# Side-chain replacements in an antibody Fv directed at PerR

The surface covered by this antibody Fv consists mostly of loops, with a few neighbouring strand residues and the C-terminal tail. It belongs to PerR, a transcriptional regulator from Clostridium acetobutylicum. All structures and binding outcomes described here were computed, not measured.

Target sequence: MNDISTIFKEKKLKLTPQRIAVYKYLKSTHEHPSAETIYKAIQSDYPTMSLATVYKALKTLAEVHLIQELNVGEGNFRYDANSSSHPHIQCLSCGKVDDIMGITFDNLNKDVSSHTDYDVISNKLYFYGICKDCKDKA

Starting design: VH: EVQLVQSGAEVKKPGSSVKVSCKASGGTSGVAAISWVRQAPGQGLEWMGVIVLIVGLTNYAQKFQGRVTITADESTSTAYMELSSLRSEDTAVYYCARKQILRSPLEYWGQGTLVTVSS VL: NFMLTQPHSVSESPGKTVTISCTRSSGEIEKYYVQWYQQRPGSAPTTVIYEDSKRPSGVPDRFSGSIDSSSNSASLTISGLKTEDEADYYCQSGDVVSLIFVFGGGTKLTVL

Folding the sequences together gives this model.
């Protein structure tokens, strides 16, 4: 069983309360929160933790690939504890960011390679739409 | 904080076009939307159209279809509204207003641009 | 296409309560969000209610919004009227899926 302590040791991260609090919160949600949302969510349990400390914890966790940063065009990052490559979709109405699972884009990299002389290594895909709740009350 | 600064007042002849600019300073978001709203003297607010910045998606009020074009230049943080085939009843103050996302209210308003159409 | 109909004017004394109605001509008002804007002479509008009943930061809790599905209308209620509340008020609704936004005709509030 890999608990948080084992995961951090494998990534050579010190077990600090701040890093554990942030990582545990991200693992508990599917909502792709911003740093400010994370800060507000954990503030009652960690009232002396600053927003700056949350940013530092997020940066460290992203650098070791335990989480990923999502740049959906808002000027701030969103965060995802699933660090594997997968597409994301943002609702233009309410701003929520969801995973798009069960679709691979390996053929897209191949198709792009046939239109460039680059070796295509990777992609980041972001989609935009209107979610069901926002369609139901527009 | 976002501020919207519009171009200055214009006097136009009937049949001509006007292009009003709206420059944002402070923050921008790719999912933000800019609406254009006008107000004729002594009259109410009239929505003209919207642009969703990240996707460049536009829509216009039916009354202005074919006469209005709304564009944006992300490199300068500036949106534009062009109204063609001007008539005297197009005399109004033209506002740009921004929402952070489509569901948001129009949180930030420009100062307004008076366009006067006279023969 | 739809219209939002508001009374042309309302008046009431300081300290009293006023309600401004906003009736949607077609489609169900409860399926779309309603905003309310205040405009003082010479100024751009400011938001007093969004998403039917929510207040932006800095708007006093004496401003409230509600929806009445049976009359297909929204209402802005201002209690404890102050002379500073004298302004024009506009409701706004629309459809984010089709990118349509509509203002009501506006209501002039006079505080006597």
């Amino acid at each position: 069983m890999n608990d948080i302590s084992t995961i951090f040791k494998e990534k050579k991260l010190k077990l600090t309360p701040q890093r554990i609090a942030v990582y545990k919160y991200l693992k508990s949600t599917h909502e792709h929160p911003s740093a400010e949302t994370i800060y507000k969510a954990i503030q009652s349990d960690y009232p002396t933790m600053s927003l700056a400390t949350v940013y530092k914890a997020l940066k460290t966790l992203a650098e070791v690939h335990l989480i990923q940063e999502l740049n959906v065009g808002e000027g701030n990052f969103r965060y995802d504890a699933n660090s594997s490559s997968h597409p994301h979709i943002q609702c233009l109405s309410c701003g929520k960011v969801d995973d798009i699972m069960g679709i691979t884009f390996d053929n897209l990299n191949k198709d792009v390679s046939s239109h460039t002389d680059y070796d295509v290594i990777s992609n980041k895909l972001y989609f935009y739409g209107i979610c069901k709740d926002c369609k139901d009350k527009a | 904080e976002v501020q919207l600064v519009q171009s200055g007042a214009e006097v136009k002849k009937p049949g001509s076009s006007v292009k009003v600019s709206c420059k944002a300073s402070g923050g921008t978001s790719g999912v933000a939307a800019i609406s254009w709203v006008r107000q004729a003297p002594g009259q109410g607010l009239e929505w003209m159209g919207v642009i969703v910045l990240i996707v460049g998606l536009t829509n216009y009020a039916q009354k202005f279809q074919g006469r209005v074009t709304i564009t944006a230049d992300e490199s300068t943080s500036t949106a534009y509204m062009e109204l063609s085939s001007l008539r005297s009843e197009d005399t109004a103050v033209y506002y740009c207003a921004r929402k952070q996302i489509l569901r948001s209210p129009l949180e930030y308003w420009g100062q307004g641009t008076l366009v006067t159409v006279s023969s | 296409n739809f219209m939002l109909t508001q009374p042309h004017s309302v008046s009431e004394s300081p300290g009293k309560t006023v309600t401004i109605s906003c009736t949607r001509s077609s489609g169900e008002i409860e399926k779309y969000y309603v905003q309310w804007y205040q405009q003082r002479p010479g100024s751009a509008p400011t938001t007093v209610i969004y998403e039917d009943s929510k207040r932006p930061s800095g708007v006093p809790d004496r401003f409230s919004g509600s929806i009445d599905s049976s009359s297909n209308s929204a209402s802005l209620t201002i209690s404890g009227l102050k002379t500073e509340d004298e302004a024009d008020y506009y409701c706004q609704s629309g459809d984010v899926v089709s990118l349509i936004f509509v203002f009501g005709g506006g209501t002039k509030l006079t505080v006597l």

Binder residues carry H: for the heavy chain or L: for the light chain, and unprefixed residues are PerR's. Numbering is sequential along each chain and follows no antibody scheme.

In the starting model, CDR-H3 lay along the loop from Leu92 to Cys94, forming backbone hydrogen bonds with it. Aliphatic residues of CDR-H1 and CDR-H2 covered Gln90, Leu92 and Tyr128, while the light chain held the tail at Lys135, Lys137 and Ala138. This design served as the first running best.

1. The first design combined H:Leu102Asn, L:Tyr33Glu and L:Asp52Trp, and underperformed the start by a wide margin in silico. H:Leu102 had packed against Leu92 and bonded to its backbone, L:Tyr33 had rested on Lys137, and L:Asp52 had formed a salt bridge with that lysine. The new binder could not be placed reliably. Disturbing two contact patches at once may have been too much, but no single replacement could be blamed.

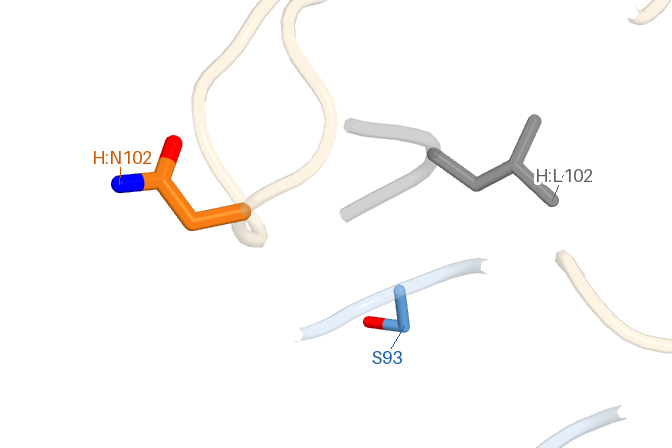
H:Leu102Asn near Ser93, with the old binder overlaid on the new pose, the old side chain gray, the new one orange and the target blue. In every panel, a dashed line is a polar contact in that particular model; the text goes by what most predictions agree on, which may be fewer bonds.

2. H:Ile101Gly, in CDR-H3, came out level with the start. Isoleucine had lain against Ser93 and Cys94, whereas glycine only grazed Leu92 and Ser93. A backbone hydrogen bond with Ser93 passed from H:Arg103 to H:Leu102, suggesting that the loop could adjust and that the isoleucine contributed little.

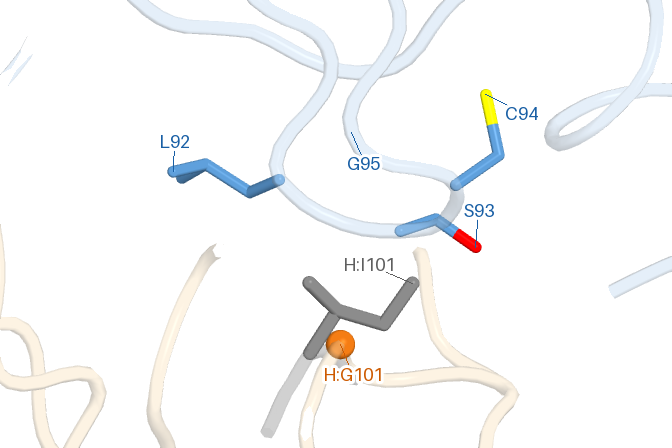
H:Ile101Gly beside Leu92, Ser93, Cys94 and Gly95.

3. With L:Tyr32Trp in CDR-L1, the design underperformed in silico. Both rings rested on Ala138, and neighbouring L:Tyr33 even gained packing and a backbone hydrogen bond there. The contacts did not explain the decline, a reminder that adding them need not improve a design.

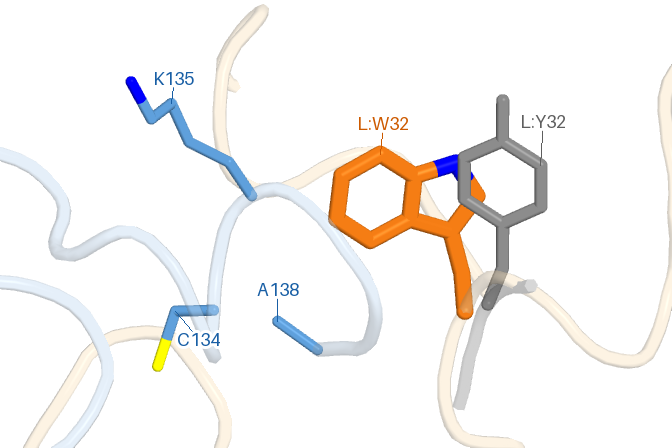
L:Tyr32Trp with Cys134, Lys135 and Ala138.

4. Together, H:Val31Ile, H:Ile101Gly and L:Ser98Lys made no clear difference. The CDR-H1 isoleucine covered Gln90 and Leu92 as valine had, glycine again gave up the packing on Ser93 and Cys94, and neither residue at L:98 in CDR-L3 steadily touched PerR. Nearby heavy-chain residues picked up contacts with Val72, Glu74 and Asn76, to no net benefit.

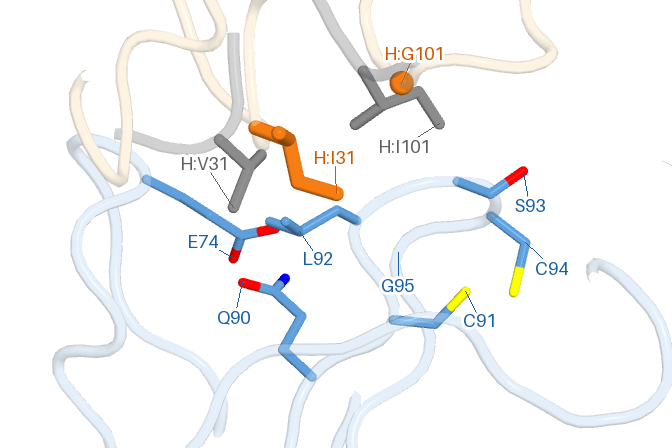
H:Val31Ile and H:Ile101Gly with Glu74 and the stretch from Gln90 to Gly95.

5. The CDR-L3 replacement L:Val96Met roughly matched the start. Valine had sat against Ser93 and Ala138, which the longer methionine merely brushed. Heavy-chain contacts shifted too, including a new hydrogen bond from H:Ser29 to the Gly75 backbone, so gains and losses may have cancelled.

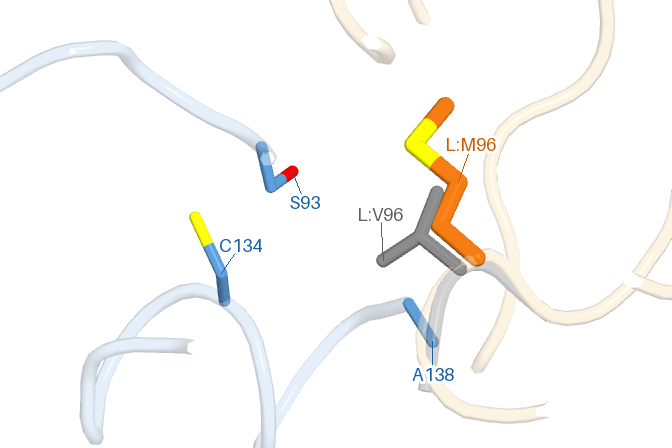
L:Val96Met among Ser93, Cys134 and Ala138.

6. L:Tyr33Gln left the computed outcome about the same. This CDR-L1 glutamine kept tyrosine's contact with Lys137 and added a hydrogen bond to its backbone. H:Arg103 also bonded to that backbone but left Cys94. An aromatic ring appeared unnecessary at L:33.

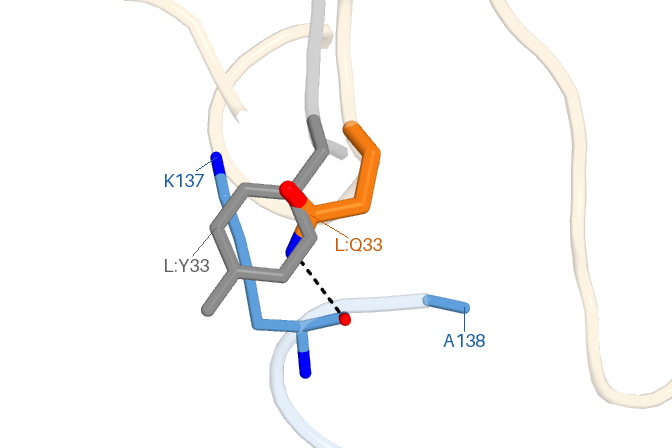
L:Tyr33Gln next to Lys137 and Ala138.

7. A shorter amide, L:Tyr33Asn, also drew level with the start, which remained the running best. Asparagine preserved the packing on Lys137 and bonded to its backbone, as glutamine had. Such bonds compete with water, which may explain why neither amide brought an advantage.

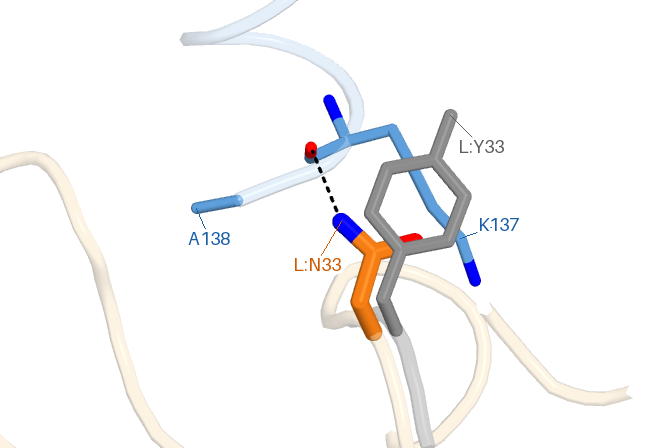
L:Tyr33Asn next to Lys137 and Ala138.

8. The design carrying H:Val31Ile, H:Ile101Tyr and L:Ser53Asp slightly outperformed the start in silico and became the running best. H:Ile31 reached Tyr128 as well as Gln90 and Leu92, and H:Tyr101 extended the packing on Ser93 and Cys94 to Gly95. Position L:53, in CDR-L2, had no lasting contact before or after. Broader coverage by the larger side chains was a plausible cause, though the three replacements could only be credited together.

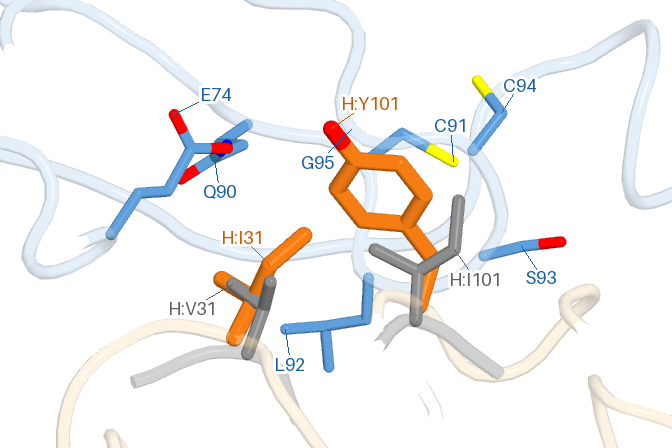
H:Ile101Tyr and H:Val31Ile with Glu74 and the stretch from Gln90 to Gly95.

9. Adding H:Leu53Pro gave a design that narrowly outperformed the running best, and the proline was kept. Neither residue engaged PerR steadily, but nearby H:Val55 now reached Leu92. Proline restricts the backbone, so it may have acted by shaping CDR-H2.

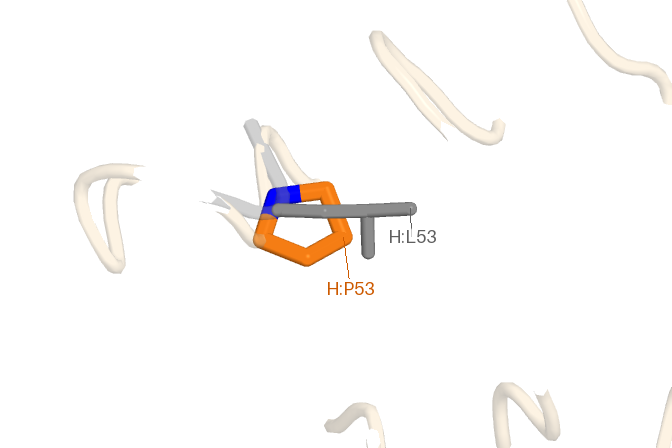
H:Leu53Pro, with no target residue near enough to draw.

10. L:Asp52Gln, in CDR-L2, outperformed the running best by a small margin in silico and was carried forward. The salt bridge with Lys137 dwindled to a faint touch, and the hydrogen bond from L:Glu30 to that lysine disappeared, as did two heavy-chain packing contacts. In exchange, L:Val96 gained a backbone hydrogen bond with Ala138. Releasing the lysine perhaps let the tail settle against CDR-L3.

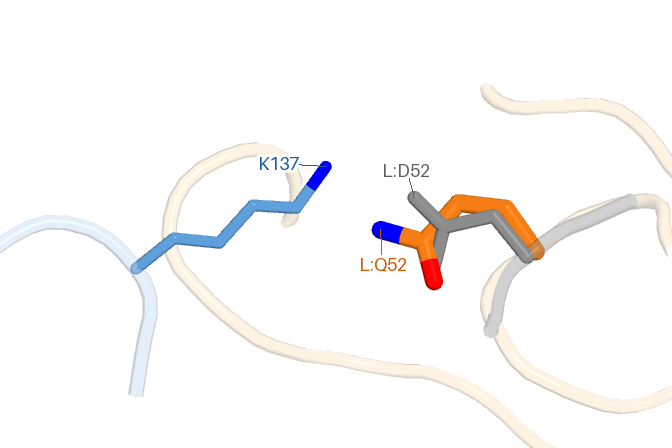
L:Asp52Gln beside Lys137.

11. H:Tyr101Thr underperformed in silico. In the running best, the tyrosine by now hydrogen-bonded to Glu74 and Arg78 while lying across Ser93, Cys94 and Gly95. Threonine offered only a bond to the Ser93 backbone, and H:Arg103 lost its own bond there. A hydroxyl on so short a side chain apparently could not reach tyrosine's partners.

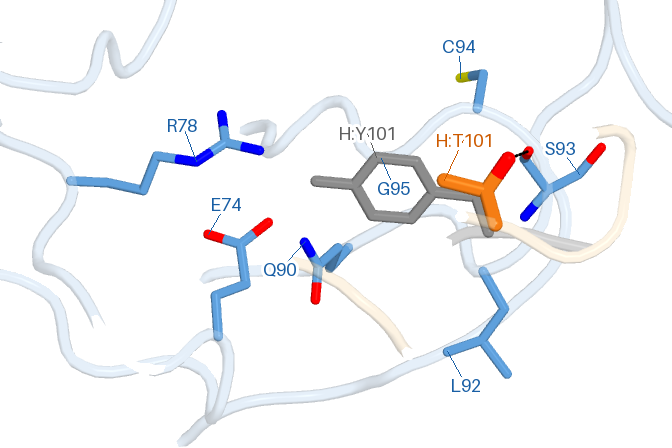
H:Tyr101Thr with Glu74, Arg78 and the loop from Leu92 to Gly95.

12. Performance was essentially unchanged by H:Leu57Ile, which was not kept. The CDR-H2 leucine had only skimmed Leu92, and isoleucine made no persistent contact. Although H:Thr28 gained backbone bonds with Gly75 and Asn76, and H:Val52 settled on Leu92, position H:57 itself seemed peripheral.

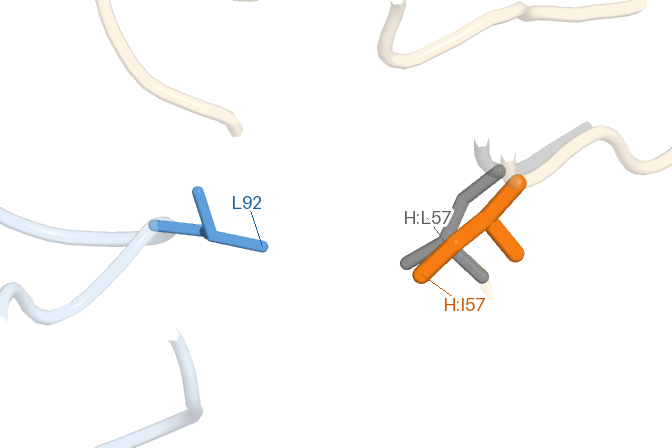
H:Leu57Ile near Leu92.

13. With H:Val52Ile, also in CDR-H2, the design slightly outperformed the running best in silico and took its place. Valine had scarcely reached Leu92, whereas isoleucine packed against it, with no contacts changing elsewhere. The extra carbon probably filled a small gap beside this hydrophobic side chain.

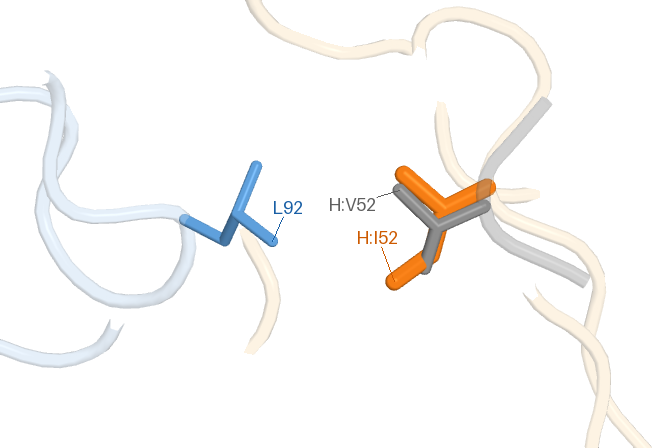
H:Val52Ile near Leu92.

14. The H:Tyr101Leu design underperformed the new running best. Leucine still covered Cys94 and Gly95 but lost the Ser93 contact and the hydrogen bonds to Glu74 and Arg78. H:Arg103 also lost its backbone bond with Ser93. Despite added CDR-H1 contacts, hydrophobic bulk seemed an incomplete substitute for a ring with a polar tip.

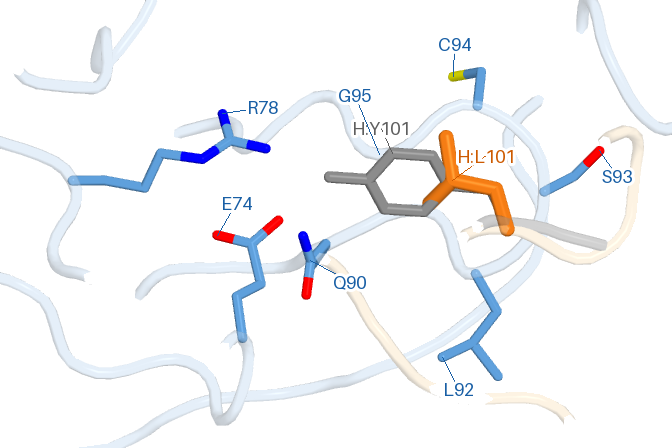
H:Tyr101Leu with Glu74, Arg78, Ser93, Cys94 and Gly95.

15. An acid at the same position, H:Tyr101Glu, underperformed severely in silico. Glutamate retained the packing from Ser93 to Gly95, but in place of tyrosine's hydrogen bonds it set a negative charge close to Glu74. Repulsion was the likely reason that it cost more than threonine or leucine had.

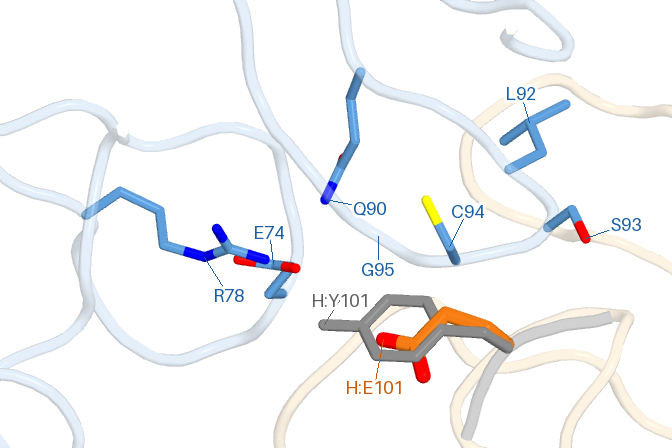
H:Tyr101Glu with Glu74, Arg78 and the loop from Leu92 to Gly95.

16. The reversion L:Gln52Asp underperformed the running best. A faint contact with Lys137 became a salt bridge again and the L:Glu30 hydrogen bond returned, while L:Val96 lost its backbone bond with Ala138. This mirrored design 10 and supported the inference that the arrangement holding Ala138 was preferable to the one pairing charges at Lys137.

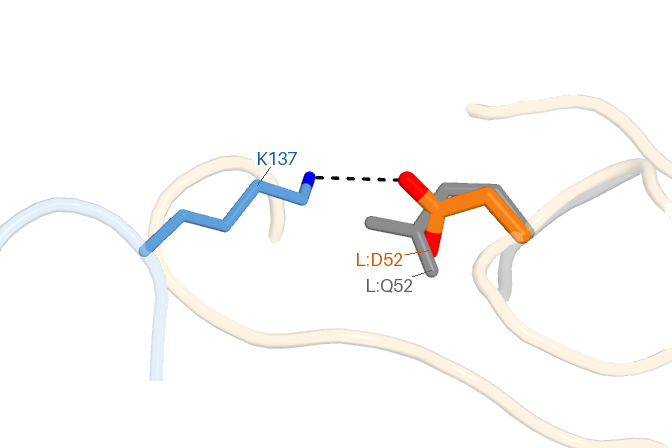
L:Gln52Asp beside Lys137.

17. L:Tyr32Arg performed on a par with the running best, and tyrosine stayed. Arginine leaned on Ala138 as tyrosine had, and no other contact changed. Read alongside design 3, this suggested that the position tolerated a long, flexible side chain more readily than tryptophan's broad, rigid one.

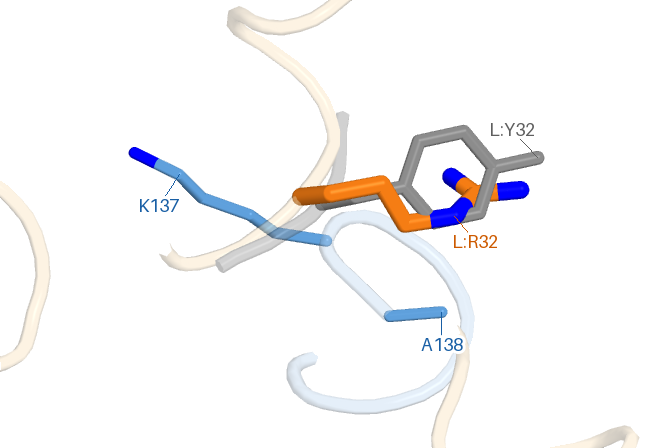
L:Tyr32Arg with Lys137 and Ala138.

18. Removing a side chain through H:Tyr101Gly made the design underperform drastically in silico. Without the ring against Ser93 to Gly95 or the hydroxyl for Glu74 and Arg78, no dependable binding arrangement emerged. Glycine had been harmless in designs 2 and 4, but there it replaced isoleucine in a different background. The interface had seemingly come to rely on the tyrosine.

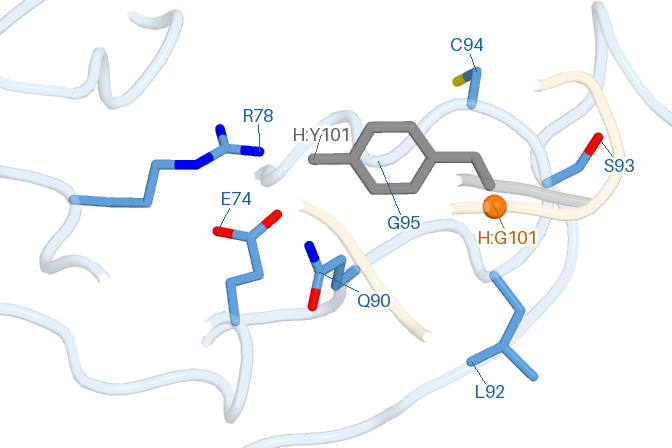
H:Tyr101Gly with Glu74, Arg78, Ser93, Cys94 and Gly95.

19. L:Val96Phe greatly underperformed the running best in silico. Phenylalanine kept the backbone bond with Ala138 but lost valine's packing on Ser93 and Ala138. Farther away, H:Ile52 left Leu92 and H:Ile54 left Gly73, although CDR-H1 gained contacts. The rigid ring may have displaced the binder where the flexible methionine of design 5 could bend aside.

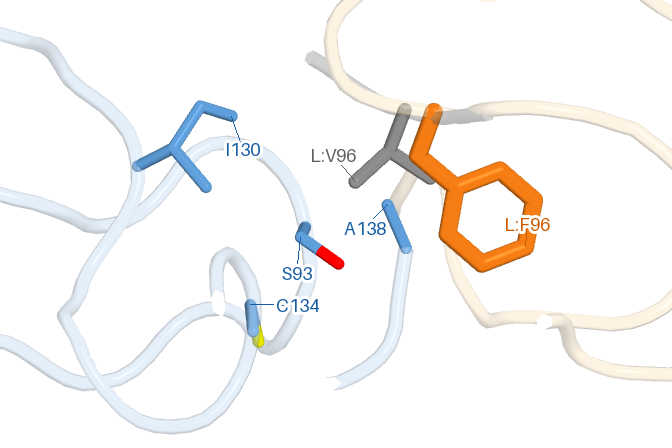
L:Val96Phe among Ser93, Ile130, Cys134 and Ala138.

The overall best was design 13, which carried H:Val31Ile, H:Val52Ile, H:Leu53Pro, H:Ile101Tyr, L:Asp52Gln and L:Ser53Asp. Each accepted step was slight, yet the result far outperformed the start in silico. Its interface was predicted with moderate confidence.

Final design: VH: EVQLVQSGAEVKKPGSSVKVSCKASGGTSGIAAISWVRQAPGQGLEWMGVIIPIVGLTNYAQKFQGRVTITADESTSTAYMELSSLRSEDTAVYYCARKQYLRSPLEYWGQGTLVTVSS VL: NFMLTQPHSVSESPGKTVTISCTRSSGEIEKYYVQWYQQRPGSAPTTVIYEQDKRPSGVPDRFSGSIDSSSNSASLTISGLKTEDEADYYCQSGDVVSLIFVFGGGTKLTVL

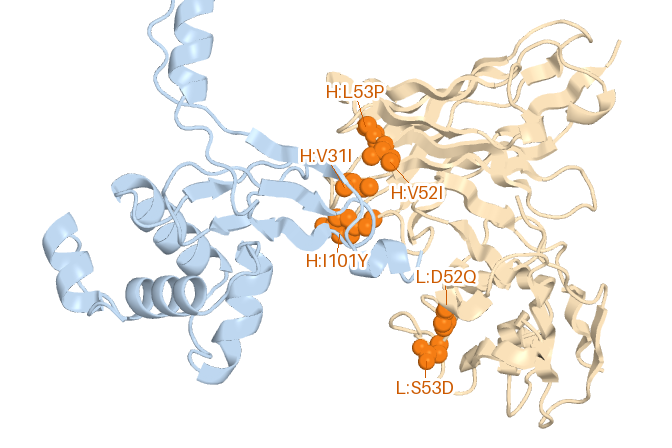
The whole final complex, with PerR pale blue, the binder pale orange and side chains that differ from the start as orange spheres.

Against this surface, the predictions favored a CDR-H3 that paired the backbones of H:Leu102 and H:Arg103 with Leu92 and Ser93. At H:101 they preferred tyrosine, which could cover Ser93 to Gly95 while hydrogen-bonding to Glu74 and Arg78. Around Leu92 and Tyr128, the interface rested on aliphatic side chains at H:31, H:52, H:54 and H:55, with small benefits from isoleucine at H:52 and proline at H:53.

At the tail, the predictions favored a compact valine at L:96 against Ser93 and Ala138, and neutral glutamine over a salt-bridging aspartate at L:52. There was more freedom at L:33, which accepted either amide, and at L:32, which accepted arginine. They argued against giving up H:Tyr101, above all for glutamate or glycine, and against phenylalanine at L:96, tryptophan at L:32, and the combination of H:Leu102Asn, L:Tyr33Glu and L:Asp52Trp.